Engineer: The target is an archaeal dinitrogenase iron-molybdenum cofactor biosynthesis domain-containing protein: MIEEYSFGRIVISGKEYSNDVILIGGKVYPEWWRRKGHFLSREDLGPILKAQIRTLIIGKGYNSVMRIGEDVREYCREKGIELIELGSREAVEKVNELMWGKRHATKDDADSAKPAKGIAAGIHLTC

The starting nanobody, numbered sequentially rather than by an antibody scheme, is: QVQLQESGGGLVQAGGSLRLSCAASGSISRFYQMDWDRQAPGKQRELVATIRFNGGTRYADSVKGRFTISRDNAKNTVYLQMNSLKPEDTAVYYCNAEVITESLTSEEYWGQGTQVTVSS

A model of the two together, with the target as the first chain:
């Protein structure tokens, strides 16, 4: 669960990270590095490209400076992945809601019934 | 507007060293990262080294252990120390900067390139 987020800092399950992160089904991949810091391309998705997910949440930074490449949007469309792009504070809230807060869900549709592993996120911590 | 001025390129024998400089002019209050890229004749441009101004560096596998990127924040200048040069390092070297503007957009600036030629 994401416990704290501020500019350049995130705390996930009791561990602090000061660099960008990928989350896949609750597993943290630290030091998420993109070729261009504020432009997300398909190659930058890293381990997400090998995961079976239905929802990808992108935190575009504290100031929402990061832009998402069309190749990422095409990838999500081709795979049937719902792409949710938000400023990183809102993205953290959405990740908690979908990845951990859904433990209290009352719906029985496929999204509500799936384990947290159907959800991935990439979160840019600074601008 | 940020302008980038490269210097330090030239002709050198294999095994030699060169130090490239990339000086940024104008305002860099939101400077995020600088890269060195290179392009050899008939090849695609490739990343050589990157430095993020919050600390991280990365290198292409082909130059690890031989090249070092560094910075002098007081001079707004980034360096590429190139040691143990090989003929395959021959290329035009480009400096690139990613800058976060006061309007919170990301802008990218490129230098004009400097030729490095390594003779066998």
């Amino acid at each position: 669960m994401i416990e704290e987020y501020s500019f350049g800092r995130i705390v996930i399950s009791g561990k602090e990270y000061s660099n960008d992160v990928i989350l896949i089904g609750g597993k943290v991949y630290p030091e998420w590095w993109r070729r261009k810091g504020h432009f997300l391309s398909r190659e930058d998705l890293g381990p997400i490209l090998k995961a079976q997910i239905r929802t990808l949440i992108i935190g575009k930074g504290y100031n929402s400076v990061m832009r998402i490449g069309e190749d990422v949007r095409e990838y999500c469309r081709e795979k049937g992945i719902e792409l949710i792009e938000l400023g990183s504070r809102e993205a953290v809230e959405k990740v908690n809601e979908l990845m951990w807060g859904k433990r209290h869900a009352t719906k029985d549709d496929a999204d509500s019934a799936k384990p947290a592993k159907g959800i991935a996120a990439g979160i840019h911590l600074t601008c | 507007q940020v302008q980038l001025q490269e210097s330090g390129g030239g002709l050198v024998q294999a095994g030699g060293s060169l130090r490239l400089s990339c000086a940024a002019s104008g305002s860099i209050s939101r400077f995020y990262q600088m890269d060195w890229d290179r392009q050899a004749p008939g090849k695609q441009r490739e990343l050589v080294a990157t430095i993020r101004f919050n600390g991280g560096t990365r290198y292409a596998d082909s130059v690890k252990g031989r090249f070092t990127i560094s910075r002098d924040n007081a001079k707004n200048t980034v360096y590429l120390q190139m040691n143990s040069l090989k003929p395959e390092d021959t290329a035009v070297y480009y400096c690139n900067a990613e800058v976060i503007t006061e309007s919170l957009t990301s802008e990218e600036y490129w230098g004009q390139g400097t030729q490095v030629t390594v003779s066998s």

How does it sit?

Analyst: It cradles the target loop from Trp33 to His38. The binder's Thr50, Arg52 and Arg58 surround target Trp33, its Asp37 and Glu108 pair with target Arg35 and Lys36, and its Tyr32, Glu98, Ile100 and Ser106 gather around target His38. All structures and binding effects here are computed predictions, not measurements.

Engineer: What does Ile100Leu do in CDR3?

Analyst: It ranks lower than the starting design, our baseline. Leucine touches target His38 and Cys127 just as isoleucine does, so the contacts don't explain the drop. Isoleucine's branching near the backbone may suit the loop better.

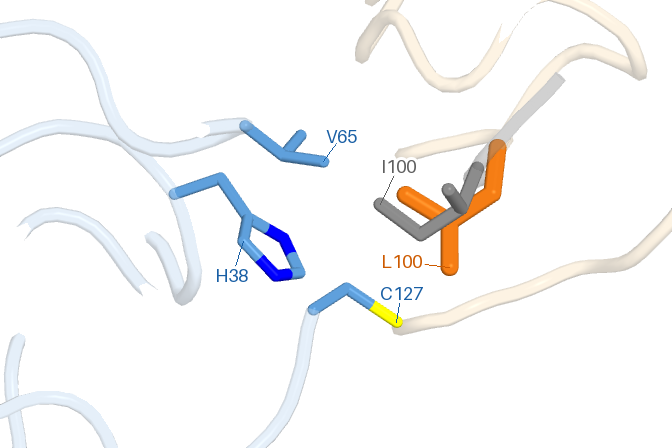
Ile100Leu near target His38, Val65 and Cys127, with the old side chain gray, the new one orange and target residues blue. Here and below, any dashes link polar atoms that lie close in one sampled model; some don't hold up in repeat predictions, and the text doesn't count them.

Engineer: And Thr50Leu, in CDR2?

Analyst: That is expected to hurt. Leucine still lies against target Trp33, but the binder's Arg52 loses its contact with that ring. The larger side chain probably crowds its neighbor out.

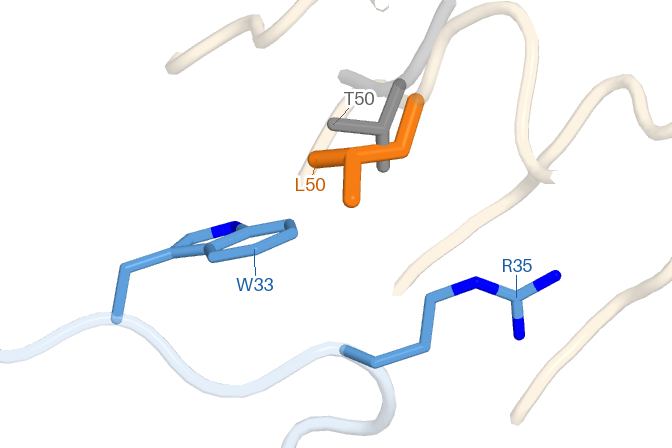
Thr50Leu beside target Trp33 and Arg35.

Engineer: How about Tyr32Phe/Ile100His/Leu104Tyr?

Analyst: This mutant ranks far lower. The original residues cover target Gly37, His38, Cys127 and Asn63, but the mutant has no reliable placement on the target, so I can't describe new contacts or blame one substitution.

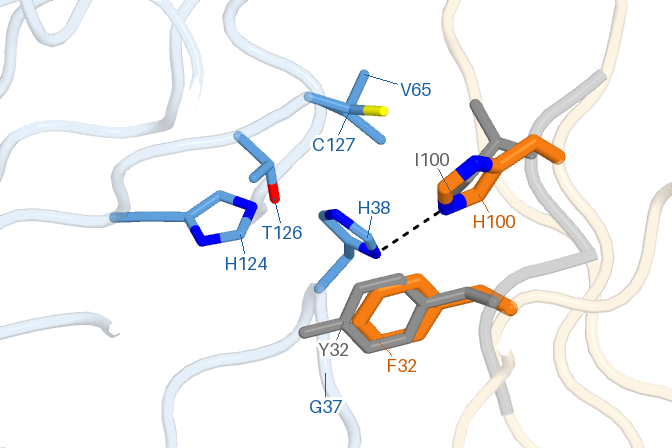
Ile100His and Tyr32Phe with target Gly37, His38 and Cys127.

Engineer: What happens with Gly56Arg in CDR2?

Analyst: It is predicted to stabilize the complex and becomes the baseline. Glycine makes no lasting contact, whereas arginine lies against target Asn19 and Trp33, hydrogen-bonds to Asn19 and forms a salt bridge with Glu31. Its long chain and charged tip appear well matched to an aromatic ring with an acid nearby.

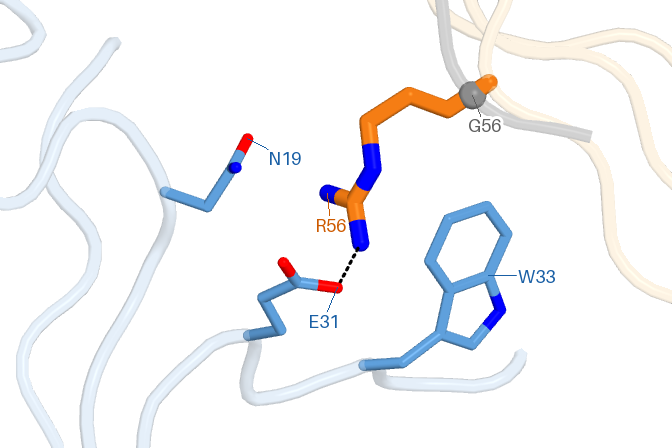
Gly56Arg with target Asn19, Glu31 and Trp33.

Engineer: Then Arg56Ile?

Analyst: It is predicted to bind worse. Isoleucine only grazes target Asn19 and Trp33, and both the hydrogen bond and the salt bridge disappear. A short hydrophobic side chain seems to lack the reach and polarity for this spot.

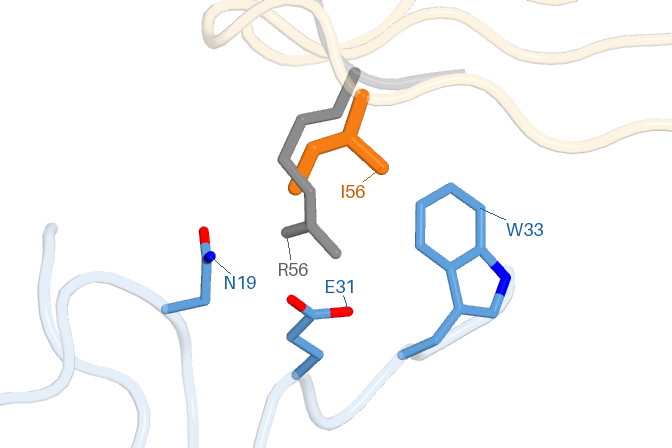
Arg56Ile with target Asn19, Glu31 and Trp33.

Engineer: What about Arg56Gly/Leu104Tyr/Thr105Arg?

Analyst: It ranks below the baseline. Glycine gives up the arginine's bonds to target Asn19 and Glu31. In CDR3, Tyr104 keeps target Asn63 and adds Val65, but Arg105, replacing a threonine that just brushes Val65, puts positive charge near target Arg67. Losing Arg56 is a known cost, and repulsion may add to it.

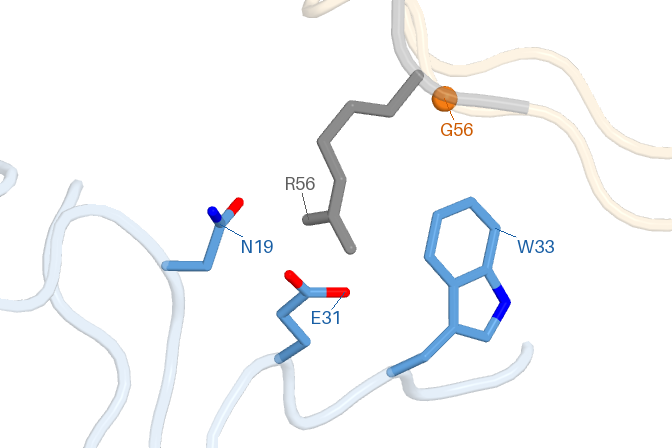
Arg56Gly with target Asn19, Glu31 and Trp33.

Engineer: How does Arg52Ile/Asn96Trp/Glu98Tyr fare?

Analyst: It is expected to hurt badly. In the baseline, Arg52 hydrogen-bonds to the backbone of target Arg34, Asn96 to target Lys36, and Glu98 to target Gly37 and His38. The mutant finds no dependable binding position. Swapping these polar anchors for largely hydrophobic groups plausibly removes the hold on the loop.

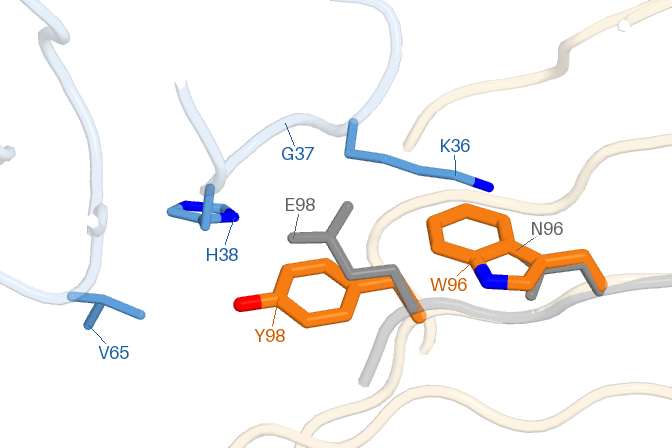
Glu98Tyr and Asn96Trp, laid onto the earlier design's pose, near target Lys36, Gly37 and His38.

Engineer: And Arg56Gly/Glu98Gln/Ser106Ala?

Analyst: That combination is predicted to destabilize the complex. The Arg56 contacts vanish, Gln98 rests on target Lys36 without glutamate's hydrogen bonds to Gly37 and His38, and Ala106 only skims His38, where serine sits snugly. The binder's Gln33 gains a bond to the Gly37 backbone, apparently too little to compensate.

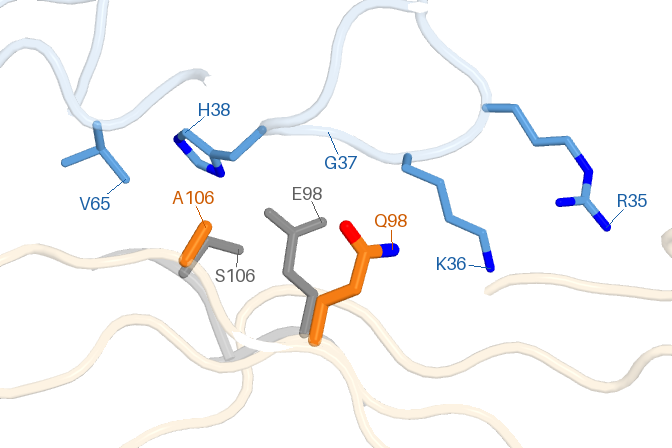
Glu98Gln and Ser106Ala near target Lys36, Gly37 and His38.

Engineer: What comes of Tyr32Phe/Arg58Lys/Ser106Gly?

Analyst: It ranks lower. Phe32 preserves the contacts with target Gly37 and His38, and Lys58 the one with Trp33. Gly106, however, leaves His38, and the binder's Ile100 slips off target Cys127. Its Gln33 and Glu98 gain contacts with the loop. Losing the serine may matter, but that substitution isn't isolated.

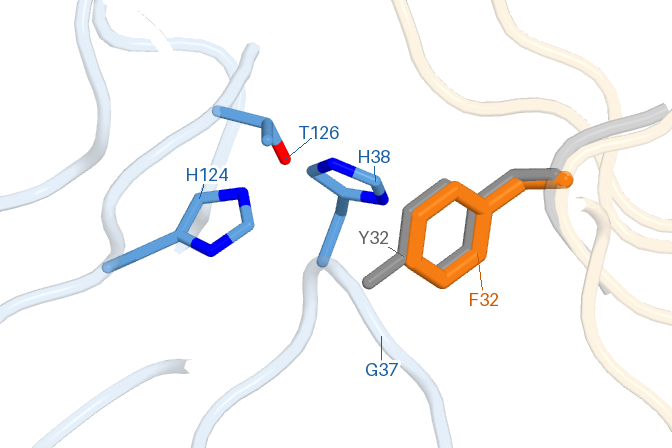
Tyr32Phe near target Gly37, His38 and Thr126.

Engineer: What is the outlook for Ile28Val/Ser29Leu/Glu108Asp?

Analyst: It is predicted to bind better, and all three substitutions enter the baseline. CDR1 positions 28 and 29 have no steady partner on the target before or after. Asp108 keeps the salt bridge to target Lys36, while the binder's Asp35 gains one to target Arg35 and its Glu98 settles against Lys36. The shorter acid may let this charged cluster fit more closely, though CDR1 could contribute indirectly.

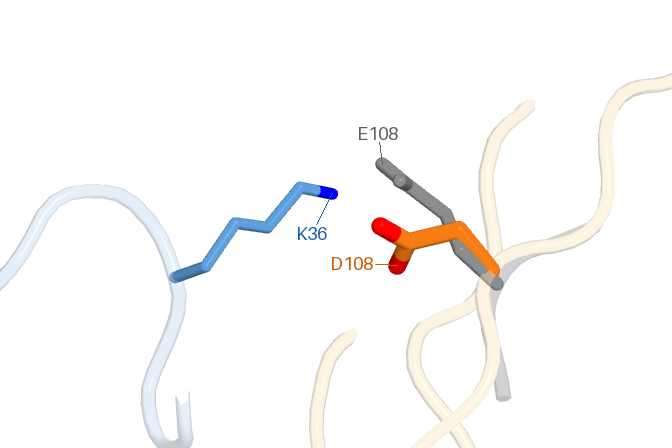
Glu108Asp beside target Lys36.

Engineer: How about Arg52Gly/Asn54Phe/Leu104Val?

Analyst: This one ranks far below the baseline. Glycine abandons target Trp33 and the Arg34 backbone. Phe54 reaches target Thr126, where asparagine only brushes Asn19, and Val104 stays on Asn63. Other contacts rearrange, with the binder's Tyr32 leaving target Gly37 and bonding to Thr126. I suspect the missing arginine most.

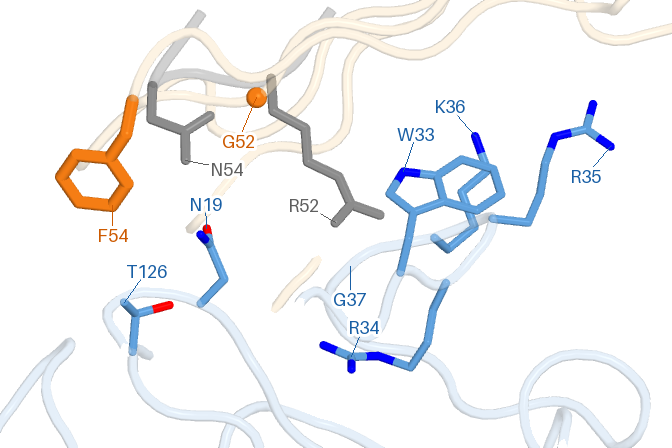
Arg52Gly and Asn54Phe with target Trp33, Arg34 and Thr126.

Engineer: And Arg30Leu/Phe31Tyr/Asn54Asp?

Analyst: It is expected to help, and the baseline adopts all three. The contacts don't show why. Position 30 goes from grazing target Phe7 and Cys127 to grazing only Cys127, position 31 stays clear, and position 54 still just brushes target Asn19. A less positive binder might suit the basic target loop, but that is conjecture.

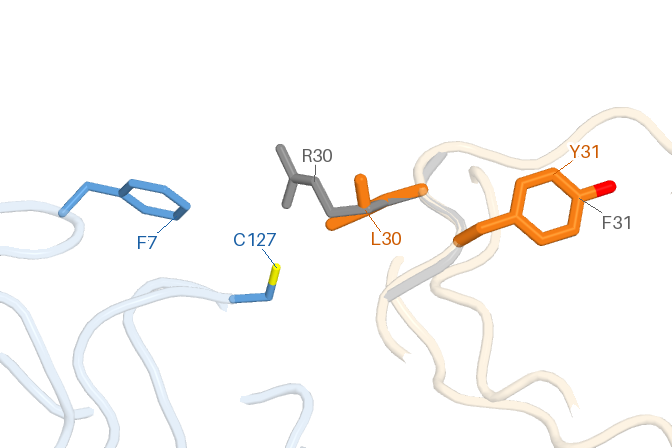
Arg30Leu and Phe31Tyr with target Phe7 and Cys127.

Engineer: What does Thr105Ile do?

Analyst: It ranks about level with the baseline, which stays. Both side chains make only glancing contact with target Val65, so the extra hydrophobicity probably has little surface to act on.

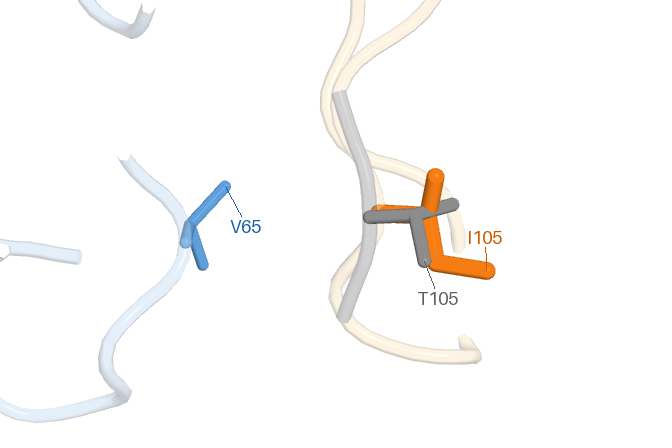
Thr105Ile near target Val65.

Engineer: What about Arg52Trp/Arg56Tyr/Leu104Val?

Analyst: It is predicted to bind much worse. Trp52 touches target Trp33 but lacks the hydrogen bond to the Arg34 backbone, and the binder's Thr50 loses Trp33. Tyr56 merely grazes target Glu31, with no salt bridge, while Val104 keeps Asn63. Aromatic rings seem poor stand-ins for arginines that supply both packing and polar bonds.

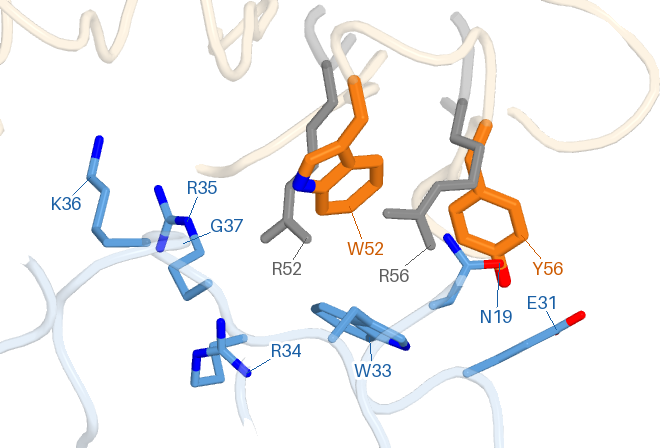
Arg52Trp and Arg56Tyr with target Glu31, Trp33 and Arg34.

Engineer: And Leu104Pro?

Analyst: The ranking is essentially unchanged, so leucine remains. Proline keeps target Asn63 and adds Val65. This part of CDR3 appears to tolerate a compact, rigid residue without profiting from it.

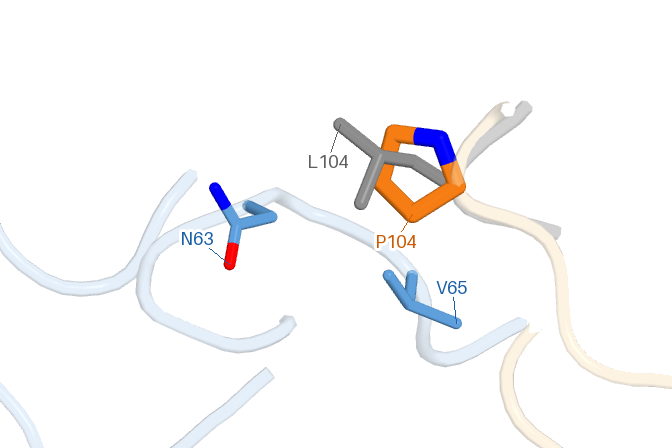
Leu104Pro with target Asn63 and Val65.

Engineer: How does Glu98Gln/Leu104Gly/Asp108Glu turn out?

Analyst: It is predicted to destabilize the complex. Gln98 retains hydrogen bonds to the backbone of target Gly37 and His38, but loses the one to the His38 side chain, along with a negative charge near Lys36. Gly104 lets go of target Asn63, and Glu108 still pairs with Lys36. Any of the three could contribute.

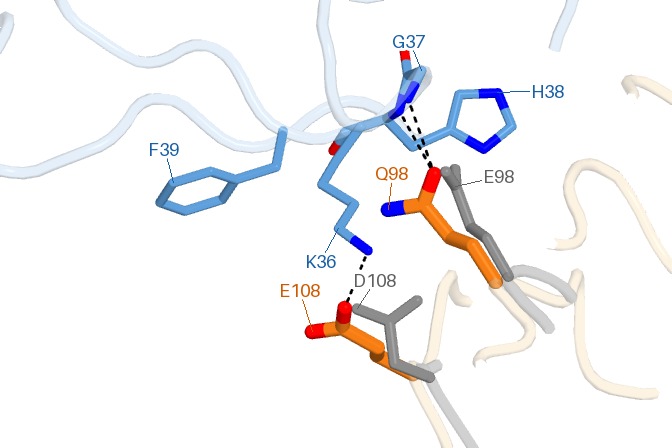
Glu98Gln and Asp108Glu with target Lys36, Gly37 and His38.

Engineer: What happens with Leu30Lys/Arg52Lys/Ile100Leu?

Analyst: The mutant ranks far lower. Lys52 keeps the charge and the contact with target Trp33, yet misses the Arg34 backbone, suggesting that arginine's broad hydrogen-bonding tip matters. Leu100 moves from target His38 to Val65 and Cys127, and that substitution is already unfavorable alone. Lys30 loses leucine's faint touch on Cys127.

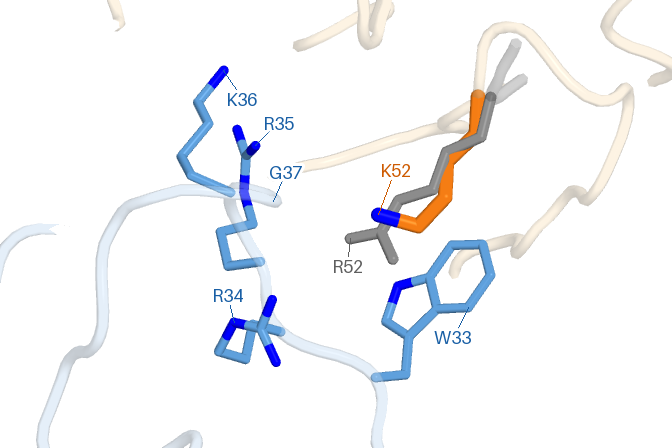
Arg52Lys with target Trp33 and Arg34.

Engineer: And Arg58Tyr/Leu104Val/Asp108Asn?

Analyst: It is expected to hurt. Tyr58 and Val104 keep their predecessors' contacts with target Trp33 and Asn63, while Asn108 reduces the salt bridge with target Lys36 to a hydrogen bond. The lost charge is the most visible explanation, though the others may share the cost.

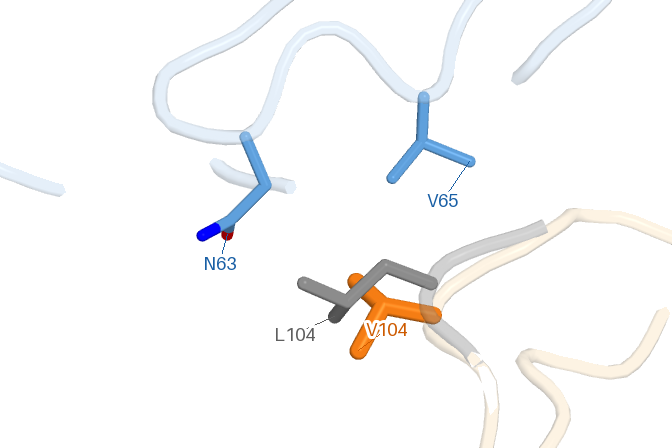
Leu104Val with target Asn63 and Val65.

Engineer: Which design is best overall?

Analyst: The one carrying Ile28Val/Ser29Leu/Arg30Leu/Phe31Tyr/Asn54Asp/Gly56Arg/Glu108Asp. It ranks far above the start, with a confidently predicted interface. Its sequence is: QVQLQESGGGLVQAGGSLRLSCAASGSVLLYYQMDWDRQAPGKQRELVATIRFDGRTRYADSVKGRFTISRDNAKNTVYLQMNSLKPEDTAVYYCNAEVITESLTSEDYWGQGTQVTVSS

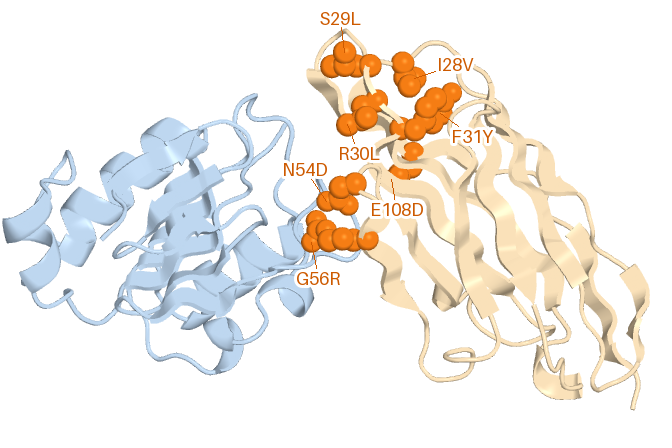
The whole final complex, target pale blue and binder pale orange, with side chains that differ from the start as orange spheres.

Engineer: So what does this target want from a binder?

Analyst: Around target Trp33, the predictions favor a small Thr50 alongside arginines at 52, 56 and 58. Arg56, which also reaches target Glu31, is the only gain traced to a single substitution. Every mutant lacking Arg52 ranks far lower, although each carries other changes.

Facing target Arg35 and Lys36, they favor the binder's acidic Asp35, Asp37 and Asp108, supported by hydrogen bonds from its Gln33 and Asn96. At target Gly37 and His38, they favor Glu98 for hydrogen bonding, with Tyr32, Ile100 and Ser106 packed around it. Binder positions 104 and 105 allow some variation.

They argue against extra bulk at 50, leucine at 100 and shortening 56, and more tentatively against neutralizing 98 or 108 or placing positive charge near target Arg67.